# Reading a nanobody interface on an Hpt domain

The surface this nanobody covers is a helical stretch and an adjoining loop of an Hpt domain-containing protein from Acidobacteriota, where exposed leucines lie among charged side chains.

Target sequence: MGTPQQAMAEALDRLWKQHHPQIVERVSQIESATRALQANELSKDQQGQANAAAHKLAGVLGTFGLTKGTVLAREAELLYAGDAEPDPGSVPRLHEIASELKVLVSSRK

Starting nanobody: DVQLQESGGGLVQAGGSLRLSCAASGSIDDFLAVGWWRQAPGKEREFVARIVNNRYIQLADSVKGRFTISIDSAENTLALQMNRLKPEDTAVYYCFAQDEGQYWGQGTQVTVSS

Predicted structure:
Amino acid sequence: MGTPQQAMAEALDRLWKQHHPQIVERVSQIESATRALQANELSKDQQGQANAAAHKLAGVLGTFGLTKGTVLAREAELLYAGDAEPDPGSVPRLHEIASELKVLVSSRK
Amino acid sequence: DVQLQESGGGLVQAGGSLRLSCAASGSIDDFLAVGWWRQAPGKEREFVARIVNNRYIQLADSVKGRFTISIDSAENTLALQMNRLKPEDTAVYYCFAQDEGQYWGQGTQVTVSS
């Protein structure tokens, strides 16, 4: 019979696998919005979708203890917040955030 | 717990200028975001200006070209330079900071007379 700590770790791994496609999709939504911003084609709707994706991503990554991922996602959430037009000067940072999130998400076991 | 303290509010004539300052109990450079929000009587609190990651400045459309936000790392303060003030800028101005939590100052009154 496994230890309580081992049982909890196995439960978290199952939840991670169940949520992983959605987590990847949310990172992709941030990346897509960033490409649109770079092309001066970002709509208000897509900005809102990227903001919501970043918000949800920060929450889920926090649940799995990925603290650096949570901070990165919250930065993206702020940069896409609907109370201001996103600054195209943020594009290199937003690409960096998406790239780091991809690495974190793909390397969790 | 983080403490934020605003100063610099007051009464000014339309067209005039004010500079708000916000002192933080912790290092102001350590927050993910710092900024200013305002609330006019009978209205919801609204975004004014923000610095994200000590670098990316965001301004509300209504203040672009008139307000400048900055960090003075040596003085450990956040500042809002407000130029060409209008009566609609009249509000209580709140210093805001965010890391894993959100923190607000007590507010400082800015009144712009016509």

Numbering is sequential along each chain, rather than by an antibody scheme. All structures and effects on binding are computed, not measured. Each step mutates the running best, initially the starting nanobody, and is compared with it.

## Step 1: Val52Lys

Q: How does Val52Lys affect the binder's recognition of the target?

A: Predicted recognition suffers greatly. Val52, in CDR2, rests against the target's Leu78 and Leu79, whereas the lysine variant has no reliable pose. Burying a charge against two leucines is probably costly.

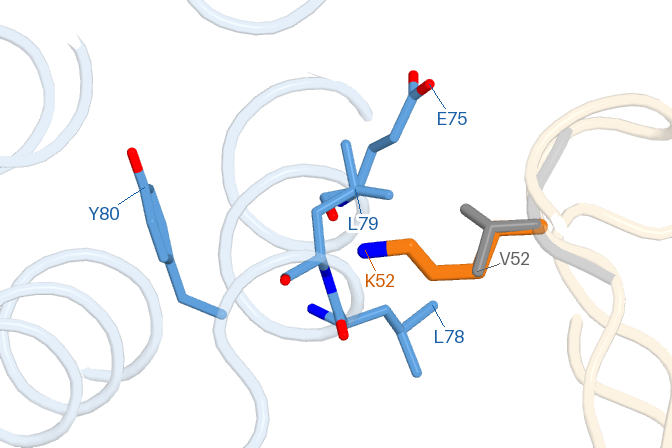
Val52Lys overlaid on the earlier pose near target Glu75, Leu78 and Leu79, with the old side chain gray, the new orange and target residues blue. Each close-up shows one of several predicted models, with close polar atoms joined by dashes; the text follows the consensus of the predictions, so the two can differ.

## Step 2: Arg50Phe

Q: In what direction, if any, does Arg50Phe move binding?

A: Sharply downward, by prediction. Arg50 in CDR2 lies against target Leu78 and forms a salt bridge with target Asp83. The variant cannot be placed confidently. Phenylalanine might suit the leucine, but it offers the aspartate no charge partner.

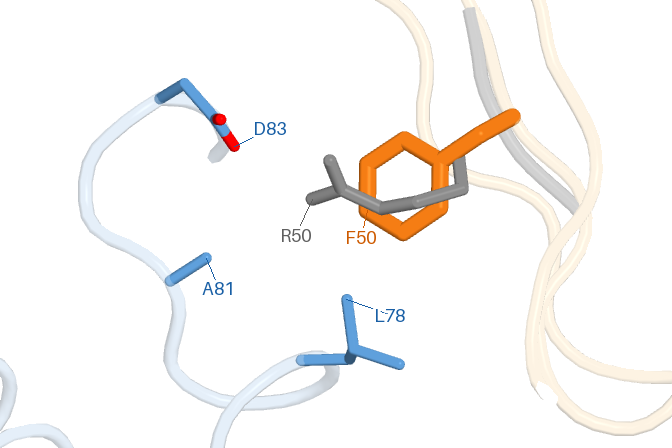
Arg50Phe overlaid on the earlier pose near target Leu78 and Asp83.

## Step 3: Gln98Val

Q: Will Gln98Val let the binder engage the target more strongly?

A: No, far less strongly in the model, with no dependable pose. Gln98 in CDR3 only grazes target Leu78, so its contacts do not explain so large a loss.

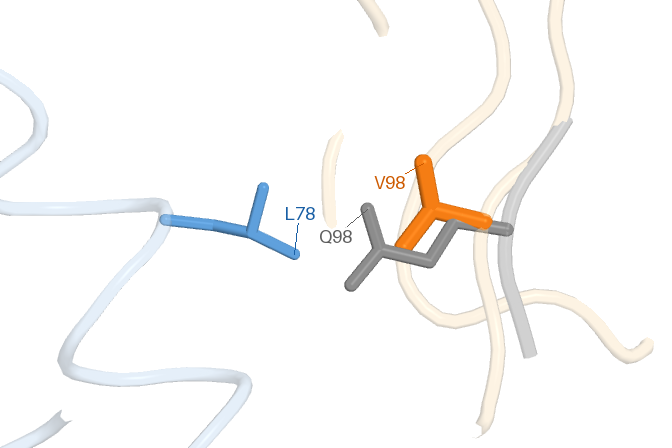
Gln98Val overlaid on the earlier pose beside target Leu78.

## Step 4: Asn53Tyr

Q: What does Asn53Tyr do to recognition?

A: Computed recognition falls steeply. Asn53 in CDR2 sits against target Glu75 and hydrogen-bonds to it, while the tyrosine variant's placement is uncertain. The ring may be too bulky for this close polar contact.

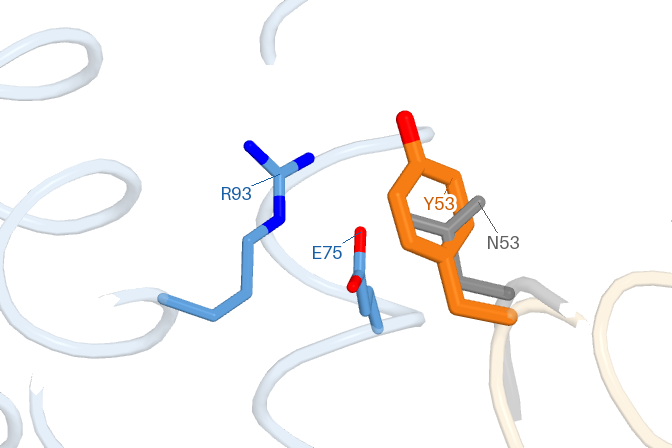
Asn53Tyr with target Glu75 and Arg93.

## Step 5: Leu59Asp

Q: Which way, if any, does Leu59Asp shift binding?

A: Far downward in the prediction, leaving no trustworthy pose. Leu59 in CDR2 merely brushes target Ala84, too little to account for this. Added negative charge near the target's acidic loop is one possible cause.

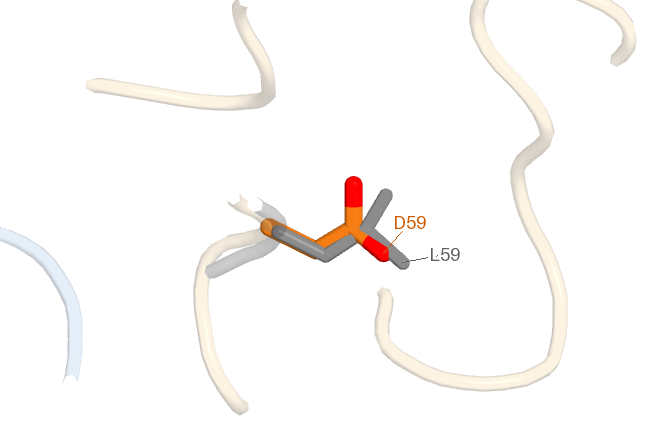
Leu59Asp, with no target residue close enough to draw.

## Step 6: Tyr56Lys

Q: Does Tyr56Lys give stronger engagement?

A: No, much weaker engagement is expected. Tyr56 in CDR2 lies across the target's Leu79, Ser90 and Arg93, and with lysine no pose is convincing. Losing the flat ring and bringing a positive charge toward that arginine could both hurt.

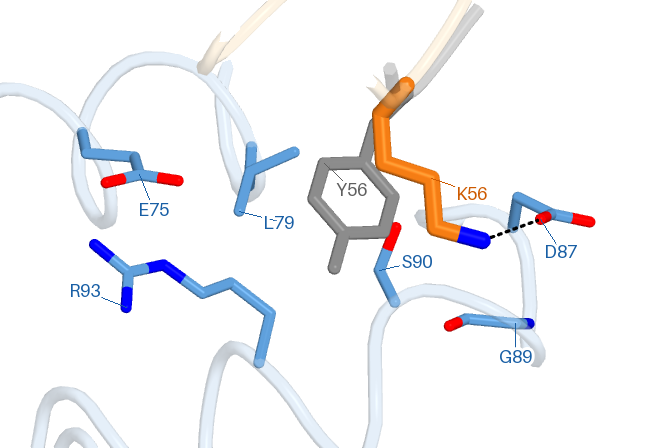
Tyr56Lys with target Leu79, Ser90 and Arg93.

## Step 7: Tyr56Trp

Q: How is recognition affected by Tyr56Trp?

A: It suffers badly in the model, and the pose is unresolved. Tryptophan is aromatic too, but larger and without a hydroxyl. The site formed by target Leu79, Ser90 and Arg93 seems to need a more particular fit than any ring can supply.

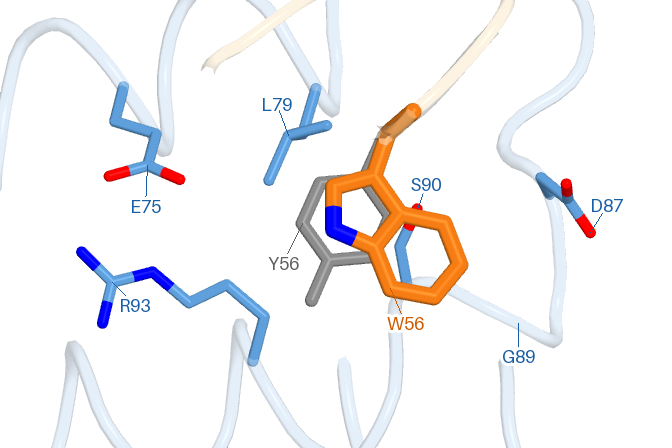
Tyr56Trp overlaid on the earlier pose near target Leu79, Ser90 and Arg93.

## Step 8: Arg50Thr

Q: In what direction, if any, does Arg50Thr take binding?

A: Steeply downward, as computed, with no reliable placement. Threonine is short and neutral, so it cannot reproduce arginine's salt bridge to target Asp83. Taken with phenylalanine, this suggests that reach and positive charge matter here.

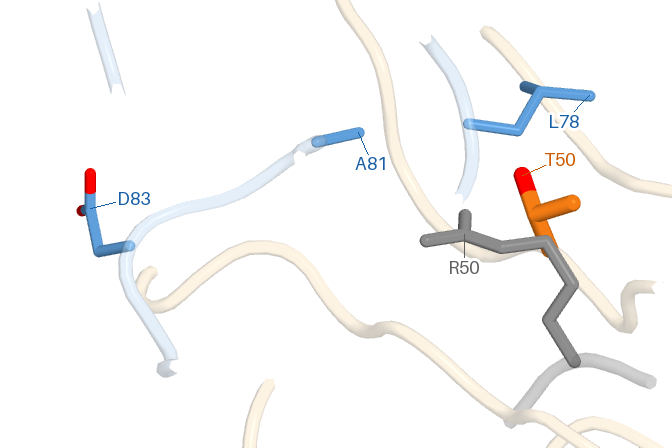
Arg50Thr with target Leu78 and Asp83.

## Step 9: Arg50Gln, Asn53Leu, Tyr56Phe and Asp99Ile

Q: Will Arg50Gln, Asn53Leu, Tyr56Phe and Asp99Ile together strengthen engagement?

A: No, predicted engagement is far weaker and the pose uncertain. The CDR2 mutations remove the charge that pairs with target Asp83, the amide that bonds to target Glu75, and the tyrosine hydroxyl. Asp99 in CDR3 has only a glancing contact with target Arg74. No single mutation can be blamed.

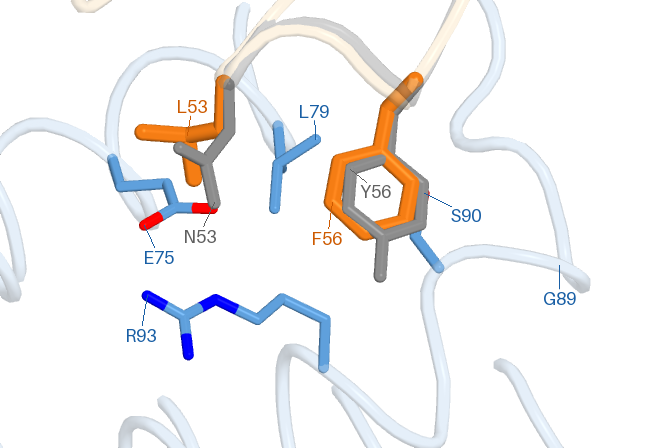
Tyr56Phe and Asn53Leu overlaid on the earlier pose near target Glu75, Leu79 and Arg93.

## Step 10: Asn53Thr

Q: What effect does Asn53Thr have on recognition?

A: Modelled recognition suffers. Like asparagine, threonine touches target Glu75 and hydrogen-bonds to it, so the contacts do not explain the decline. Its shorter, branched shape may fit less comfortably.

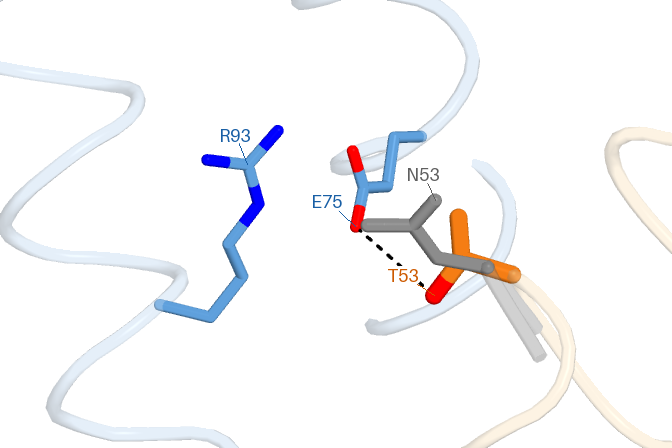
Asn53Thr with target Glu75 and Arg93.

## Step 11: Asn53Asp

Q: Where, if anywhere, does Asn53Asp move binding?

A: Downward, by prediction, and the pose is in doubt. Aspartate keeps asparagine's shape but replaces its hydrogen-bond donor with a negative charge, which probably repels target Glu75. The running best is still the starting nanobody.

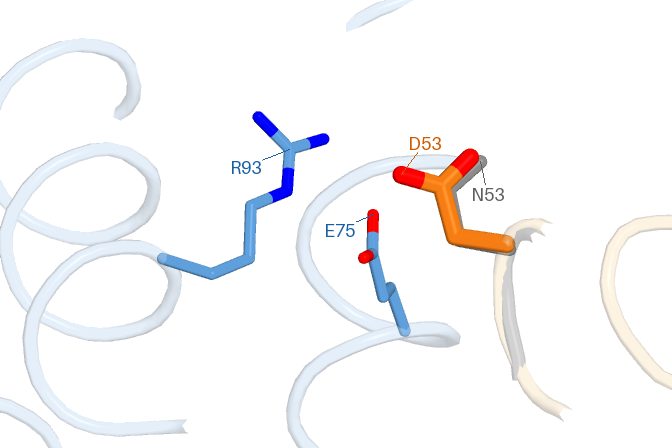
Asn53Asp overlaid on the earlier pose near target Glu75 and Arg93.

## Step 12: Leu32Glu

Q: Can Leu32Glu make the binder engage more strongly?

A: No, the model has it engaging far less strongly, without a credible pose. Leu32 in CDR1 nestles against the target's Arg74, Glu75 and Leu78. Glutamate could in principle pair with the arginine, but lost nonpolar packing and the neighbouring acid likely outweigh that.

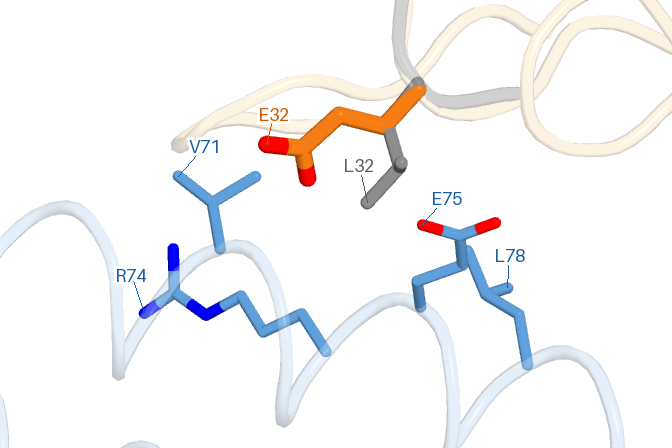
Leu32Glu overlaid on the earlier pose near target Arg74, Glu75 and Leu78.

## Step 13: Gln58Met

Q: How does Gln58Met change recognition?

A: Predicted recognition improves. Gln58 in CDR2 hydrogen-bonds to the backbone of target Leu78 and touches target Ala84. Methionine gives up the bond, keeps the alanine contact and reaches target Leu79, while binder Tyr56 gains contact with target Gly89. The extra packing appears to be worth more than the hydrogen bond. Gln58Met joins the running best.

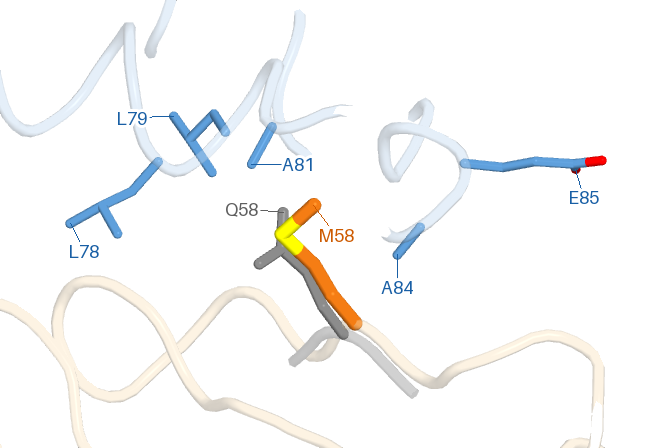
Gln58Met with target Leu78, Leu79 and Ala84.

## Step 14: Asn54Gly

Q: In what direction, if any, does Asn54Gly push binding?

A: In no direction; computed binding stays about level. Neither asparagine nor glycine at this CDR2 position makes lasting contact with the target, which may explain the indifference. The mutation is not kept.

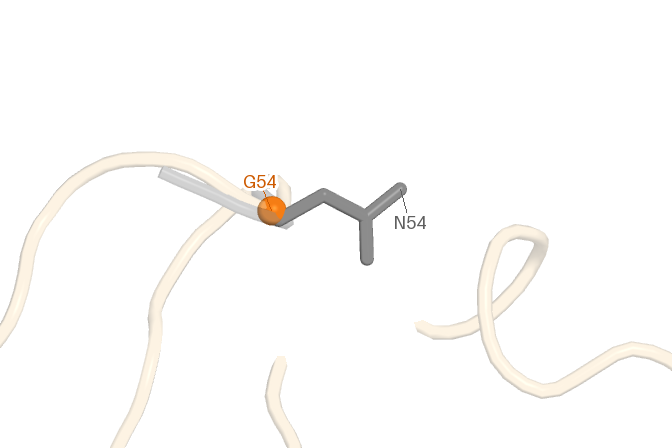
Asn54Gly, with no target residue near enough to show.

## Step 15: Glu100Leu

Q: Will Glu100Leu help the binder engage more strongly?

A: Yes, more strongly in the prediction. Glu100 in CDR3 has no persistent target contact, whereas leucine settles against target Val71. Pairing these nonpolar side chains plausibly extends the interface along the helix. The running best now carries Gln58Met and Glu100Leu.

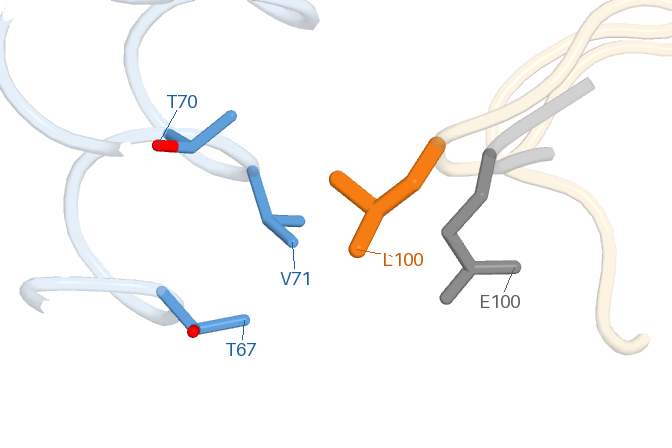
Glu100Leu with target Thr67, Thr70 and Val71.

## Step 16: Asp29Ser, Asn54Ala, Ile57Lys and Gly101Arg

Q: What do Asp29Ser, Asn54Ala, Ile57Lys and Gly101Arg together do to recognition?

A: Modelled recognition improves. None of these positions, in CDR1 (29), CDR2 (54 and 57) and CDR3 (101), holds a steady target contact before or after. Elsewhere, binder Arg50 gains a hydrogen bond to the backbone of target Leu78. A more positive binder may suit this acidic surface, or the loops may sit differently, but no one mutation can take the credit. All four are kept.

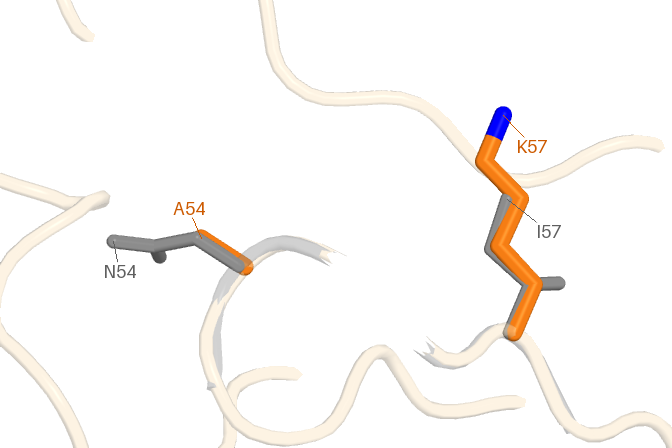
Ile57Lys and Asn54Ala, with no target residue within drawing range.

## What this target wants from a binder

The best design carries Asp29Ser, Asn54Ala, Ile57Lys, Gln58Met, Glu100Leu and Gly101Arg. It is predicted to bind far better than the start, with a confidently modelled interface.

Final nanobody: DVQLQESGGGLVQAGGSLRLSCAASGSISDFLAVGWWRQAPGKEREFVARIVNARYKMLADSVKGRFTISIDSAENTLALQMNRLKPEDTAVYYCFAQDLRQYWGQGTQVTVSS

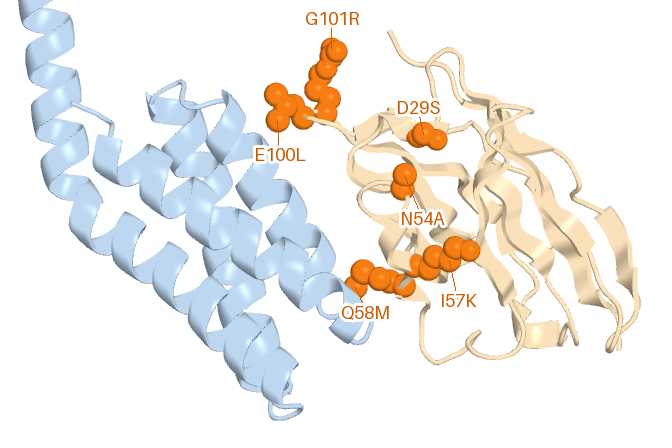
The final complex, with the target pale blue, the binder pale orange and side chains that differ from the start as orange spheres.

The predictions favor nonpolar cover for the target's Leu78 and Leu79, supplied by binder Leu32, Ala33, Val52 and Met58, with Leu100 extending it to target Val71. Binder Gln98 also meets Leu78 in the final design and is worth retaining. Framework Phe47 rests on target Asp83 and Ala84, though it is never varied.

Around this core, the predictions favor specific partners: a long, positive arginine at binder position 50 for target Asp83, a small, neutral asparagine at 53 for target Glu75, and tyrosine at 56 across target Leu79, Gly89, Ser90 and Arg93.

They disfavor charges at binder positions 32 and 52, acids at 53 and 59, and bulkier side chains at 53 and 56. Binder Asp61 remains close to the like-charged target Glu85, a possible repulsion that no step tests.